Interviewer: Acidic loops, exposed strands and small greasy patches all share one site on this ABM domain-containing protein from Chloroflexota. How does a nanobody satisfy that mixed chemistry?

The target sequence: MGIRLVVSMQALPGKREVFIEESRQNAARVQNEKGCIEFKYLQDIEDPDNFILLENWADQESLELHWEGLRSRPPRSEEIRIMHGMERYEYTEGN

The starting nanobody: QVQLVESGGGLVQAGGSLRLSCAASGSVSGFNYVGWYRQAPGKQRELVAAILSLGITAYADSVKGRFTISRDNAKNTVYLQMNSLKPGDTAVYYCNLKLSRGFLFKSYWGQGTQVTVSS

Co-folded model of the target and the binder:
């Protein structure tokens, strides 16, 4: 069972470029993790300080390994961005 | 349906003050996020002040100490108090409201209010 995450984030005032650069580096690192199908940041056309992170994980085990990796790293600063929310969708691949 | 109306813009001398208002009407059950943005000609829209549902505020360095964002939940209104205005603050100011709606956040923009700071 695959997992789609849609994470809504807001760069705090004046932090757009720092957020973009840190996010670019984060995506480059995460895209090579086991079971990572997609890890992509998208910028809102109407709000350049608002972003969507699209994650796609092959299974729950892969996502849990990713979260384990996050706990062993310094957390991203809440002085740069906030998360508005996260939506989780579980799916079975169809043909 | 939510509608936002900005007001309080105008022409002011450098060093002066203005208070912007963003009044929300319609089906509003509280704010998750309100941001004040500004856009000068030829520039991207930029977020300068934000207030969250828990009352946490944040400001761009360029306005910190001069601008104060606040809200009045009874009136569904968010304010931006702008003091010590500079010509570089000249822009159209927009408010943005984000609300949780099911699986997604709904985003609403006002039409904007012009602020012009003369030297």
């Amino acid at each position: 069972m695959g997992i789609r995450l849609v994470v809504s984030m807001q760069a705090l005032p004046g932090k757009r470029e720092v957020f973009i650069e840190e996010s670019r580096q984060n995506a480059a690192r995460v895209q090579n993790e086991k079971g990572c199908i997609e890890f992509k940041y998208l910028q809102d056309i109407e709000d350049p300080d608002n972003f969507i992170l699209l994650e796609n994980w092959a299974d729950q085990e892969s996502l849990e390994l990713h979260w384990e990796g996050l706990r062993s790293r310094p957390p991203r600063s809440e002085e740069i961005r906030i998360m508005h929310g996260m939506e989780r969708y579980e799916y079975t691949e169809g043909n | 349906q939510v509608q936002l109306v900005e007001s309080g813009g105008g022409l002011v001398q450098a060093g002066g003050s203005l208070r912007l208002s963003c009044a929300a009407s319609g089906s509003v059950s509280g704010f998750n996020y309100v941001g004040w943005y500004r856009q000068a000609p030829g520039k991207q829209r930029e977020l300068v002040a934000a207030i969250l549902s828990l009352g946490i505020t944040a400001y761009a360095d360029s306005v910190k100490g001069r601008f104060t964002i606040s809200r009045d939940n009874a009136k569904n209104t968010v304010y931006l108090q702008m003091n010590s205005l500079k010509p570089g603050d000249t822009a159209v100011y927009y408010c943005n409201l984000k609300l949780s709606r099911g699986f997604l956040f709904k985003s609403y923009w006002g039409q904007g209010t012009q602020v012009t700071v003369s030297s």

Designer: It has to cover the greasy patches while giving partners to the polar groups it buries. Every structure and binding effect here comes from computation, not experiment. Numbering runs sequentially along each chain, without an antibody scheme.

Interviewer: Suppose we introduce Leu52Met in the binder's CDR2. What happens to binding?

Designer: Predicted binding increases. Leu52 rests against the target's Ile82, while methionine keeps that contact and also reaches the target's Leu12. Its longer, flexible chain probably bridges the two hydrophobic residues better. This design becomes the current lead.

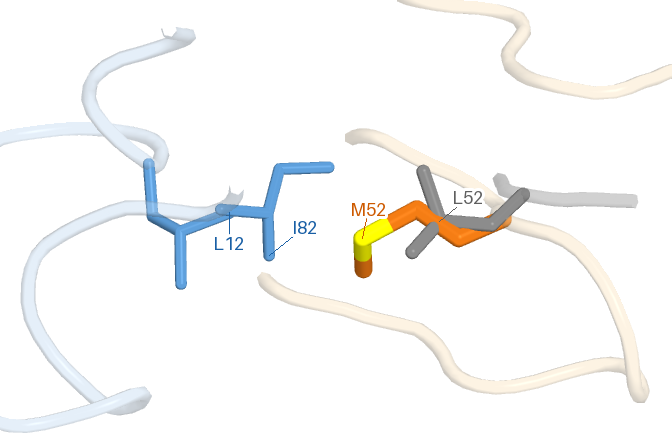
Leu52Met beside target Leu12 and Ile82, with the old side chain gray, the new one orange and target residues blue. The close-ups each come from a single predicted structure, whose polar contacts are dashed; the text counts only contacts that most of the models share.

Interviewer: True or false: Phe103Leu with Phe105Tyr, both in CDR3, strengthens binding.

Designer: False; modelled binding is essentially unchanged. Phe103 only grazes the target's Glu87, and leucine merely brushes Gly85, Met86 and Glu87. Tyr105 keeps phenylalanine's packing on the target's Ser8 and His84, loses Gly85 and hydrogen-bonds to Asn50. Neither swap is kept.

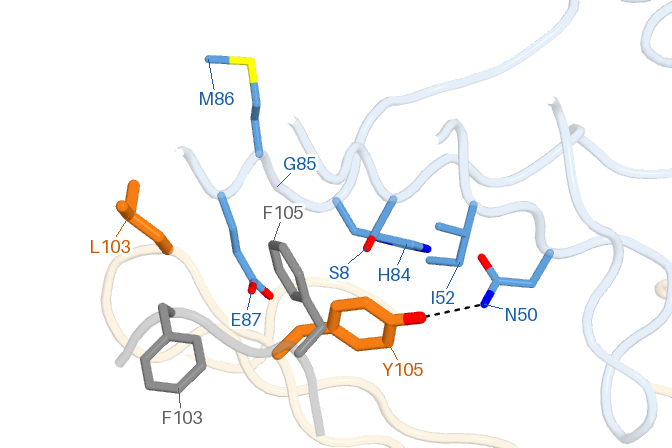
Phe103Leu and Phe105Tyr near target Ser8, Asn50, His84 and Glu87.

Interviewer: Does Tyr33Arg in CDR1, together with Phe105Tyr, give stronger binding than the current lead?

Designer: No, predicted binding weakens sharply. Tyr33 lies against the target's Gln10 and His84, but the variant has no reliable placement, so I can't describe new contacts. Since Tyr105 is tolerated in the previous design, I suspect arginine, whose charge may be costly to bury here. The lead stands.

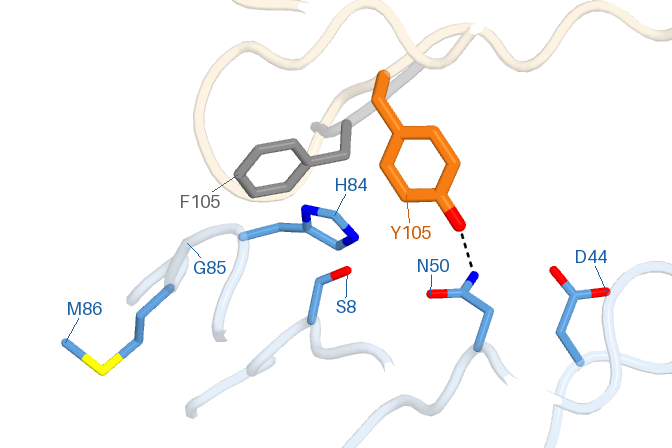
Phe105Tyr near target Ser8, Asn50 and His84.

Interviewer: Does Tyr33Met, combined with Tyr59Asp in CDR2, hurt binding?

Designer: No, the pair is predicted to help, and becomes the current lead. Met33 keeps the target's Gln10 but gives up His84, while position 59 only skims Pro13 with either side chain. Elsewhere, the binder's Asn32 gains a hydrogen bond to His84, and its Phe103 forms a backbone hydrogen bond with the target's Met86, although its Leu47 loses contact with Leu12. Removing the ring at 33 may let the loops settle differently, but neither swap can take the credit alone.

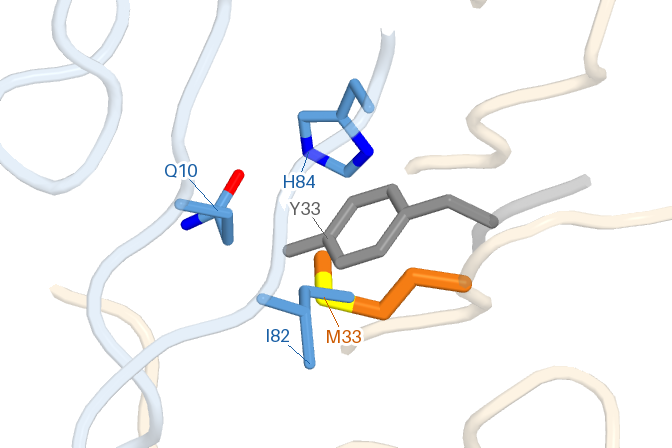
Tyr33Met with target Gln10, Ile82 and His84.

Interviewer: Explain what Phe105Glu does to binding.

Designer: It impairs binding in the model. Phenylalanine covers the target's Ser8 and His84, whereas glutamate touches only His84, and the backbone bond from Phe103 to Met86 disappears. A charged, flexible chain is probably a poor substitute for a flat ring lying across these strands. Phe105 stays.

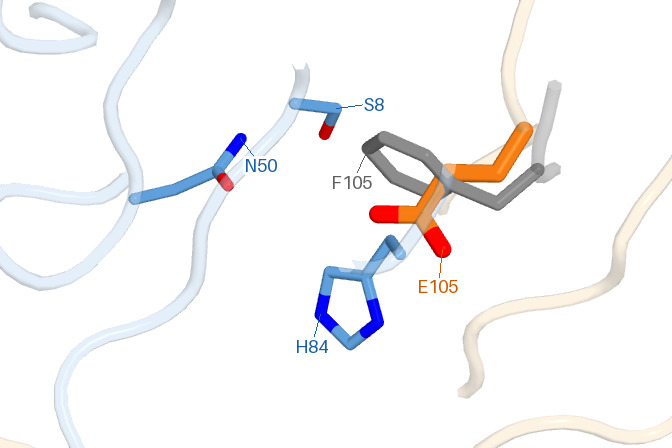
Phe105Glu with target Ser8, Asn50 and His84.

Interviewer: Say we introduce Ala58Met in CDR2 and Lys98Gln in CDR3. What happens?

Designer: Predicted binding drops steeply, and no dependable pose emerges. In the current lead, Ala58 sits against the target's Pro13. Lys98 makes a salt bridge with the target's Asp47, hydrogen-bonds to Gln10 and leans on His84. Glutamine cannot supply that charge, and methionine may crowd the proline, so either could be responsible. Both are dropped.

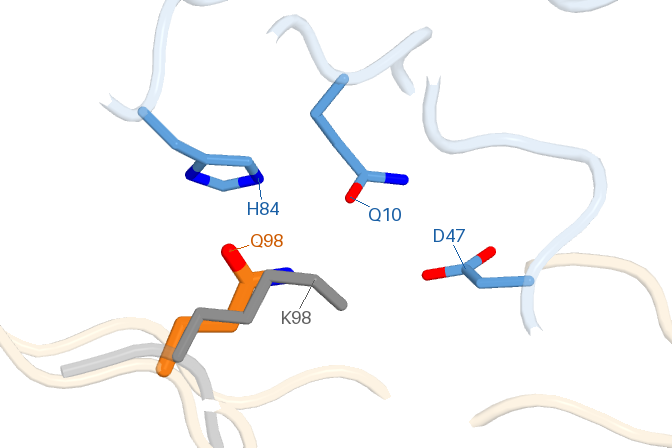
Lys98Gln overlaid on the lead's pose, with target Gln10, Asp47 and His84.

Interviewer: True or false: Met52Lys with Ala58Leu strengthens binding.

Designer: False; computed binding gets much weaker. Met52, which in this lead touches the target's Leu12, gives way to a lysine lying on Ile82. Leu58 keeps Pro13 and adds Leu12, but the Phe103 backbone bond is lost. A charge against a greasy patch may be the cost, or the extra bulk at 58, or both. The lead is unchanged.

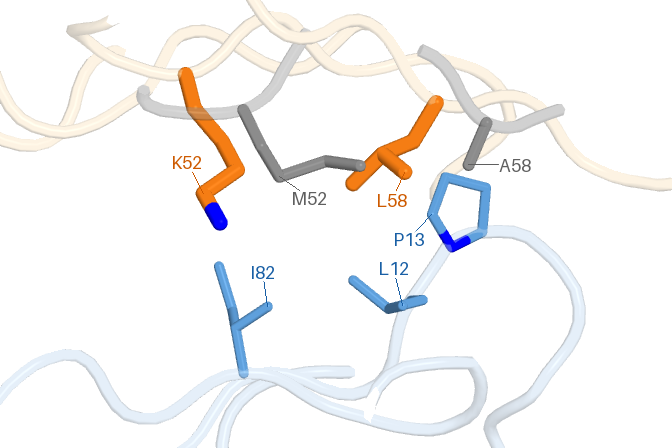
Met52Lys and Ala58Leu with target Leu12, Pro13 and Ile82.

Interviewer: Does Phe105Tyr on its own bring stronger binding than the current lead?

Designer: No; predicted binding roughly matches it. The ring still covers the target's Ser8 and His84, and the hydroxyl bonds to Asn50. The binder's Leu47 regains Leu12, while Phe103 loses its backbone bond. The new hydrogen bond may only repay the cost of pulling those groups out of water. Phe105 remains, and this tolerance adds to the suspicion of Arg33 earlier.

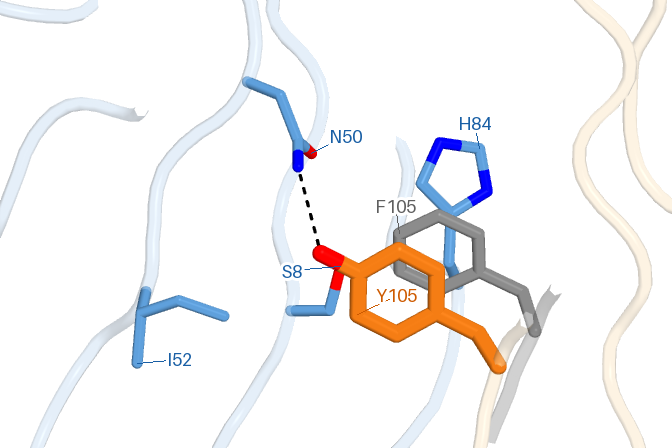
Phe105Tyr with target Ser8, Asn50, Ile52 and His84.

Interviewer: Does Lys98Ser with Leu104Gln, also in CDR3, hurt binding?

Designer: Yes, it is predicted to hurt badly, and the binder finds no convincing position. Serine is too short and lacks the charge to reproduce lysine's links to the target's Asp47 and Gln10. Glutamine puts a polar group where Leu104 packs against the target's Glu87. I can't separate the effects, and neither swap carries forward.

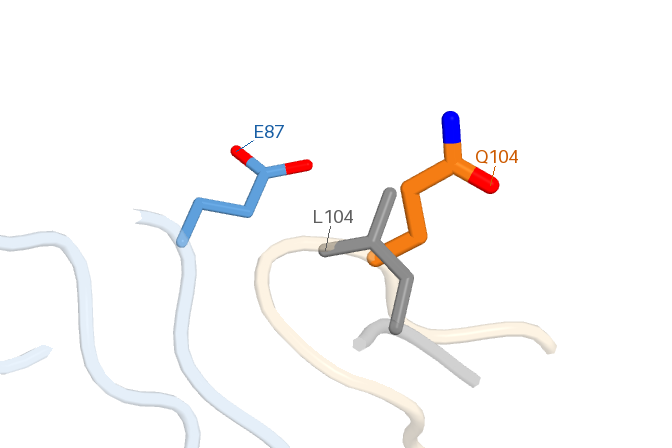
Leu104Gln overlaid on the lead's pose, with target Glu87.

Interviewer: Explain what Leu104Phe alone does to binding.

Designer: It severely impairs modelled binding. Leucine's contact with the target's Glu87 gives way to a complex too uncertain to read. Phenylalanine is also hydrophobic, so I infer that shape matters: a broad, rigid ring may not fit where the branched chain does. Leu104 stays.

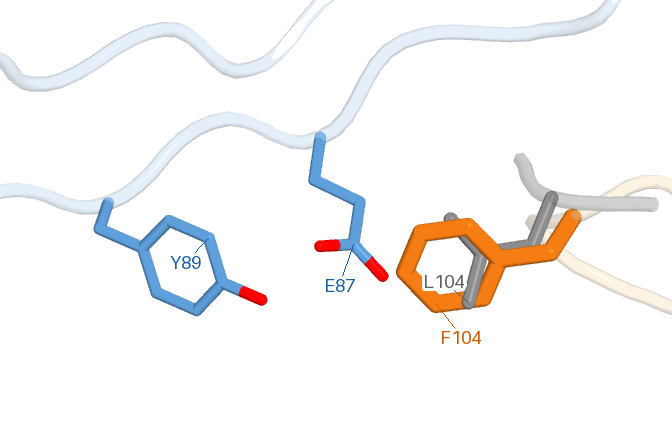
Leu104Phe overlaid on the lead's pose, with target Glu87 and Tyr89.

Interviewer: Suppose we introduce Asp59Phe. What happens to binding?

Designer: Predicted binding decreases, so Asp59 stays. Both side chains make only glancing contact with the target's Pro13. The binder's Met33 even gains His84, and its Leu104 gains Met86, so the contacts don't explain the loss. The result does hint that replacing tyrosine at 59 contributed to the earlier gain.

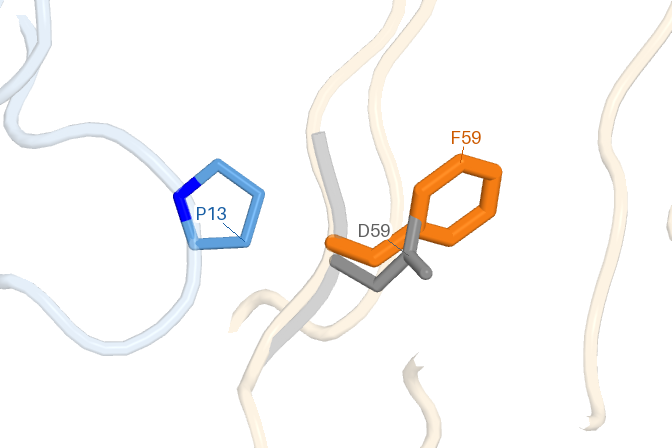
Asp59Phe beside target Pro13.

Interviewer: True or false: Lys98Ala strengthens binding.

Designer: False; binding is expected to be far weaker. Alanine loses the salt bridge to the target's Asp47 and the hydrogen bond to Gln10, and scarcely reaches His84. The Phe103 backbone bond goes too. This swap isolates the lysine, whose reach and charge appear to tie an acidic loop and the neighboring strands to the binder. Lys98 is retained.

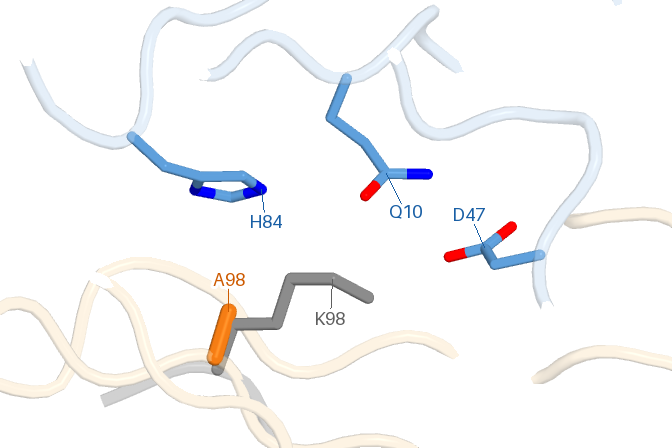
Lys98Ala with target Gln10, Asp47 and His84.

Interviewer: Does Phe103Thr with Phe105Trp give stronger binding than the current lead?

Designer: No; computed binding is about level, and the lead holds. Thr103 lacks the backbone bond to the target's Met86 and only brushes that strand. Trp105 covers Ser8 and His84 as phenylalanine does. Unless the effects cancel, position 103 is permissive and 105 accepts a larger ring.

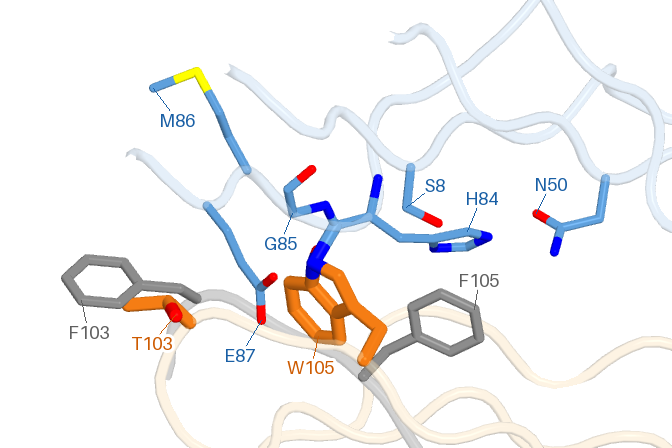
Phe103Thr and Phe105Trp near target Ser8, His84, Met86 and Glu87.

Interviewer: Does Val34Met in CDR1, together with Lys98Pro, hurt binding?

Designer: Yes, the predicted loss is large, with no trustworthy pose. Val34 has no consistent contact with the target. Proline removes lysine's links to the target's Asp47, Gln10 and His84, and may distort the start of CDR3. Given the alanine result, losing lysine could be enough, so we learn little about Met34. Neither is adopted.

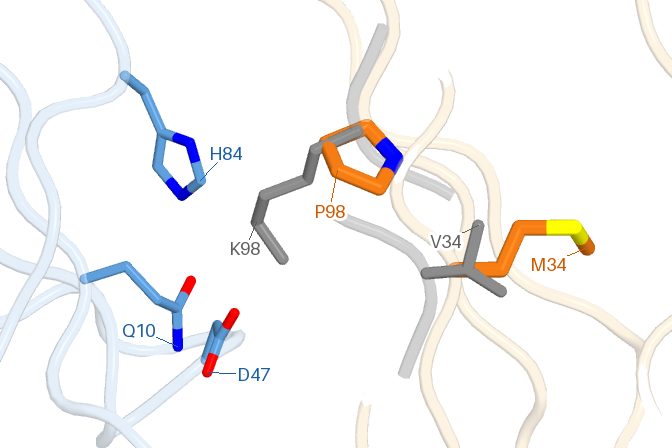
Val34Met and Lys98Pro overlaid on the lead's pose, with target Gln10, Asp47 and His84.

Interviewer: Explain what Lys106Glu in CDR3 does to binding.

Designer: It enhances predicted binding, making this design the current lead. Neither side chain touches the target consistently. Elsewhere, the binder's Met33 picks up the target's Ile82 and His84, and its Leu47 regains Leu12, while the Phe103 backbone bond is lost. The charge reversal may shift how CDR3 sits, but the contacts establish no direct cause.

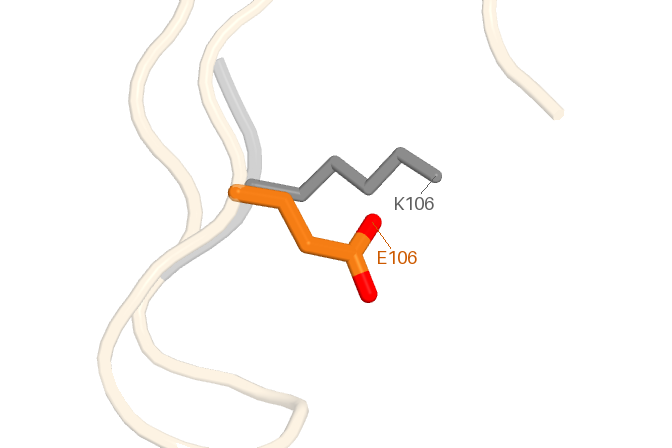
Lys106Glu, with no target residue close enough to be drawn.

Interviewer: Say we introduce Ala50Arg in CDR2 with Phe105Ile. What happens?

Designer: Predicted binding falls sharply, and the placement becomes unreliable. Ala50 nestles against the target's Pro13, where a long, charged arginine may not fit. Isoleucine removes the flat ring over Ser8 and His84. Either could do the damage, and both are discarded.

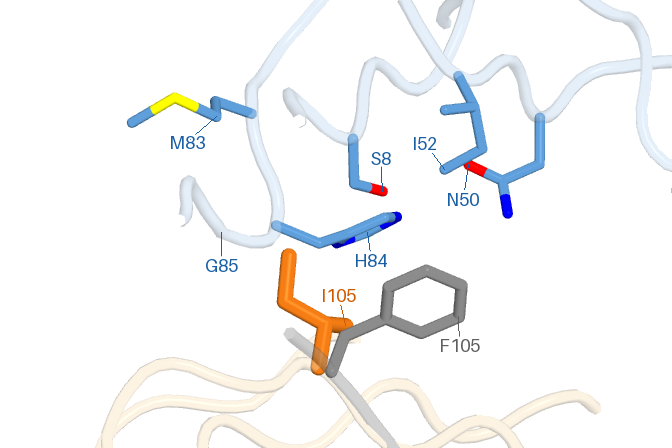
Phe105Ile overlaid on the lead's pose, near target Ser8, Asn50 and His84.

Interviewer: Which design comes out best overall?

Designer: The one carrying Tyr33Met, Leu52Met, Tyr59Asp and Lys106Glu. It is predicted to bind far better than the start, with a confidently modelled interface.

Its sequence: QVQLVESGGGLVQAGGSLRLSCAASGSVSGFNMVGWYRQAPGKQRELVAAIMSLGITADADSVKGRFTISRDNAKNTVYLQMNSLKPGDTAVYYCNLKLSRGFLFESYWGQGTQVTVSS

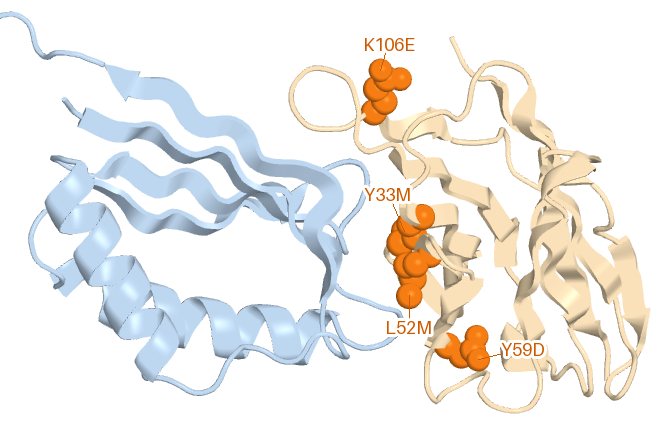
The whole final complex, with the target pale blue, the binder pale orange and side chains that differ from the start as orange spheres.

Interviewer: So what does this target want from a binder?

Designer: The predictions favor a long, positive side chain at 98, where lysine joins the target's Asp47 and Gln10. In CDR3 they also favor leucine at 104, lying across the target's Val6, Ser8 and Gly85 through Glu87, and an aromatic ring at 105 over Ser8 and His84. Flexible, hydrophobic methionines suit 33 and 52, along the target's Gln10, Leu12 and Ile82. Small alanines at 50 and 58 fit against Pro13, though larger residues there appear only in paired swaps. Acidic residues are favored at 59 and 106, for unclear reasons.

The binder's framework also carries the interface, although these swaps leave it untested. Tyr37 and Trp109 meet the target's Asp47, Gln44 and Arg45 hydrogen-bond to its Arg16, and Leu47 covers Leu12, Pro13 and Asp49.

The predictions argue against removing Lys98, putting phenylalanine at 104 or glutamate at 105 and, less certainly, placing positive charges at 33, 50 or 52. An added contact is not enough on its own: the favored designs preserve the salt bridge and match each side chain's shape to the surface beneath it.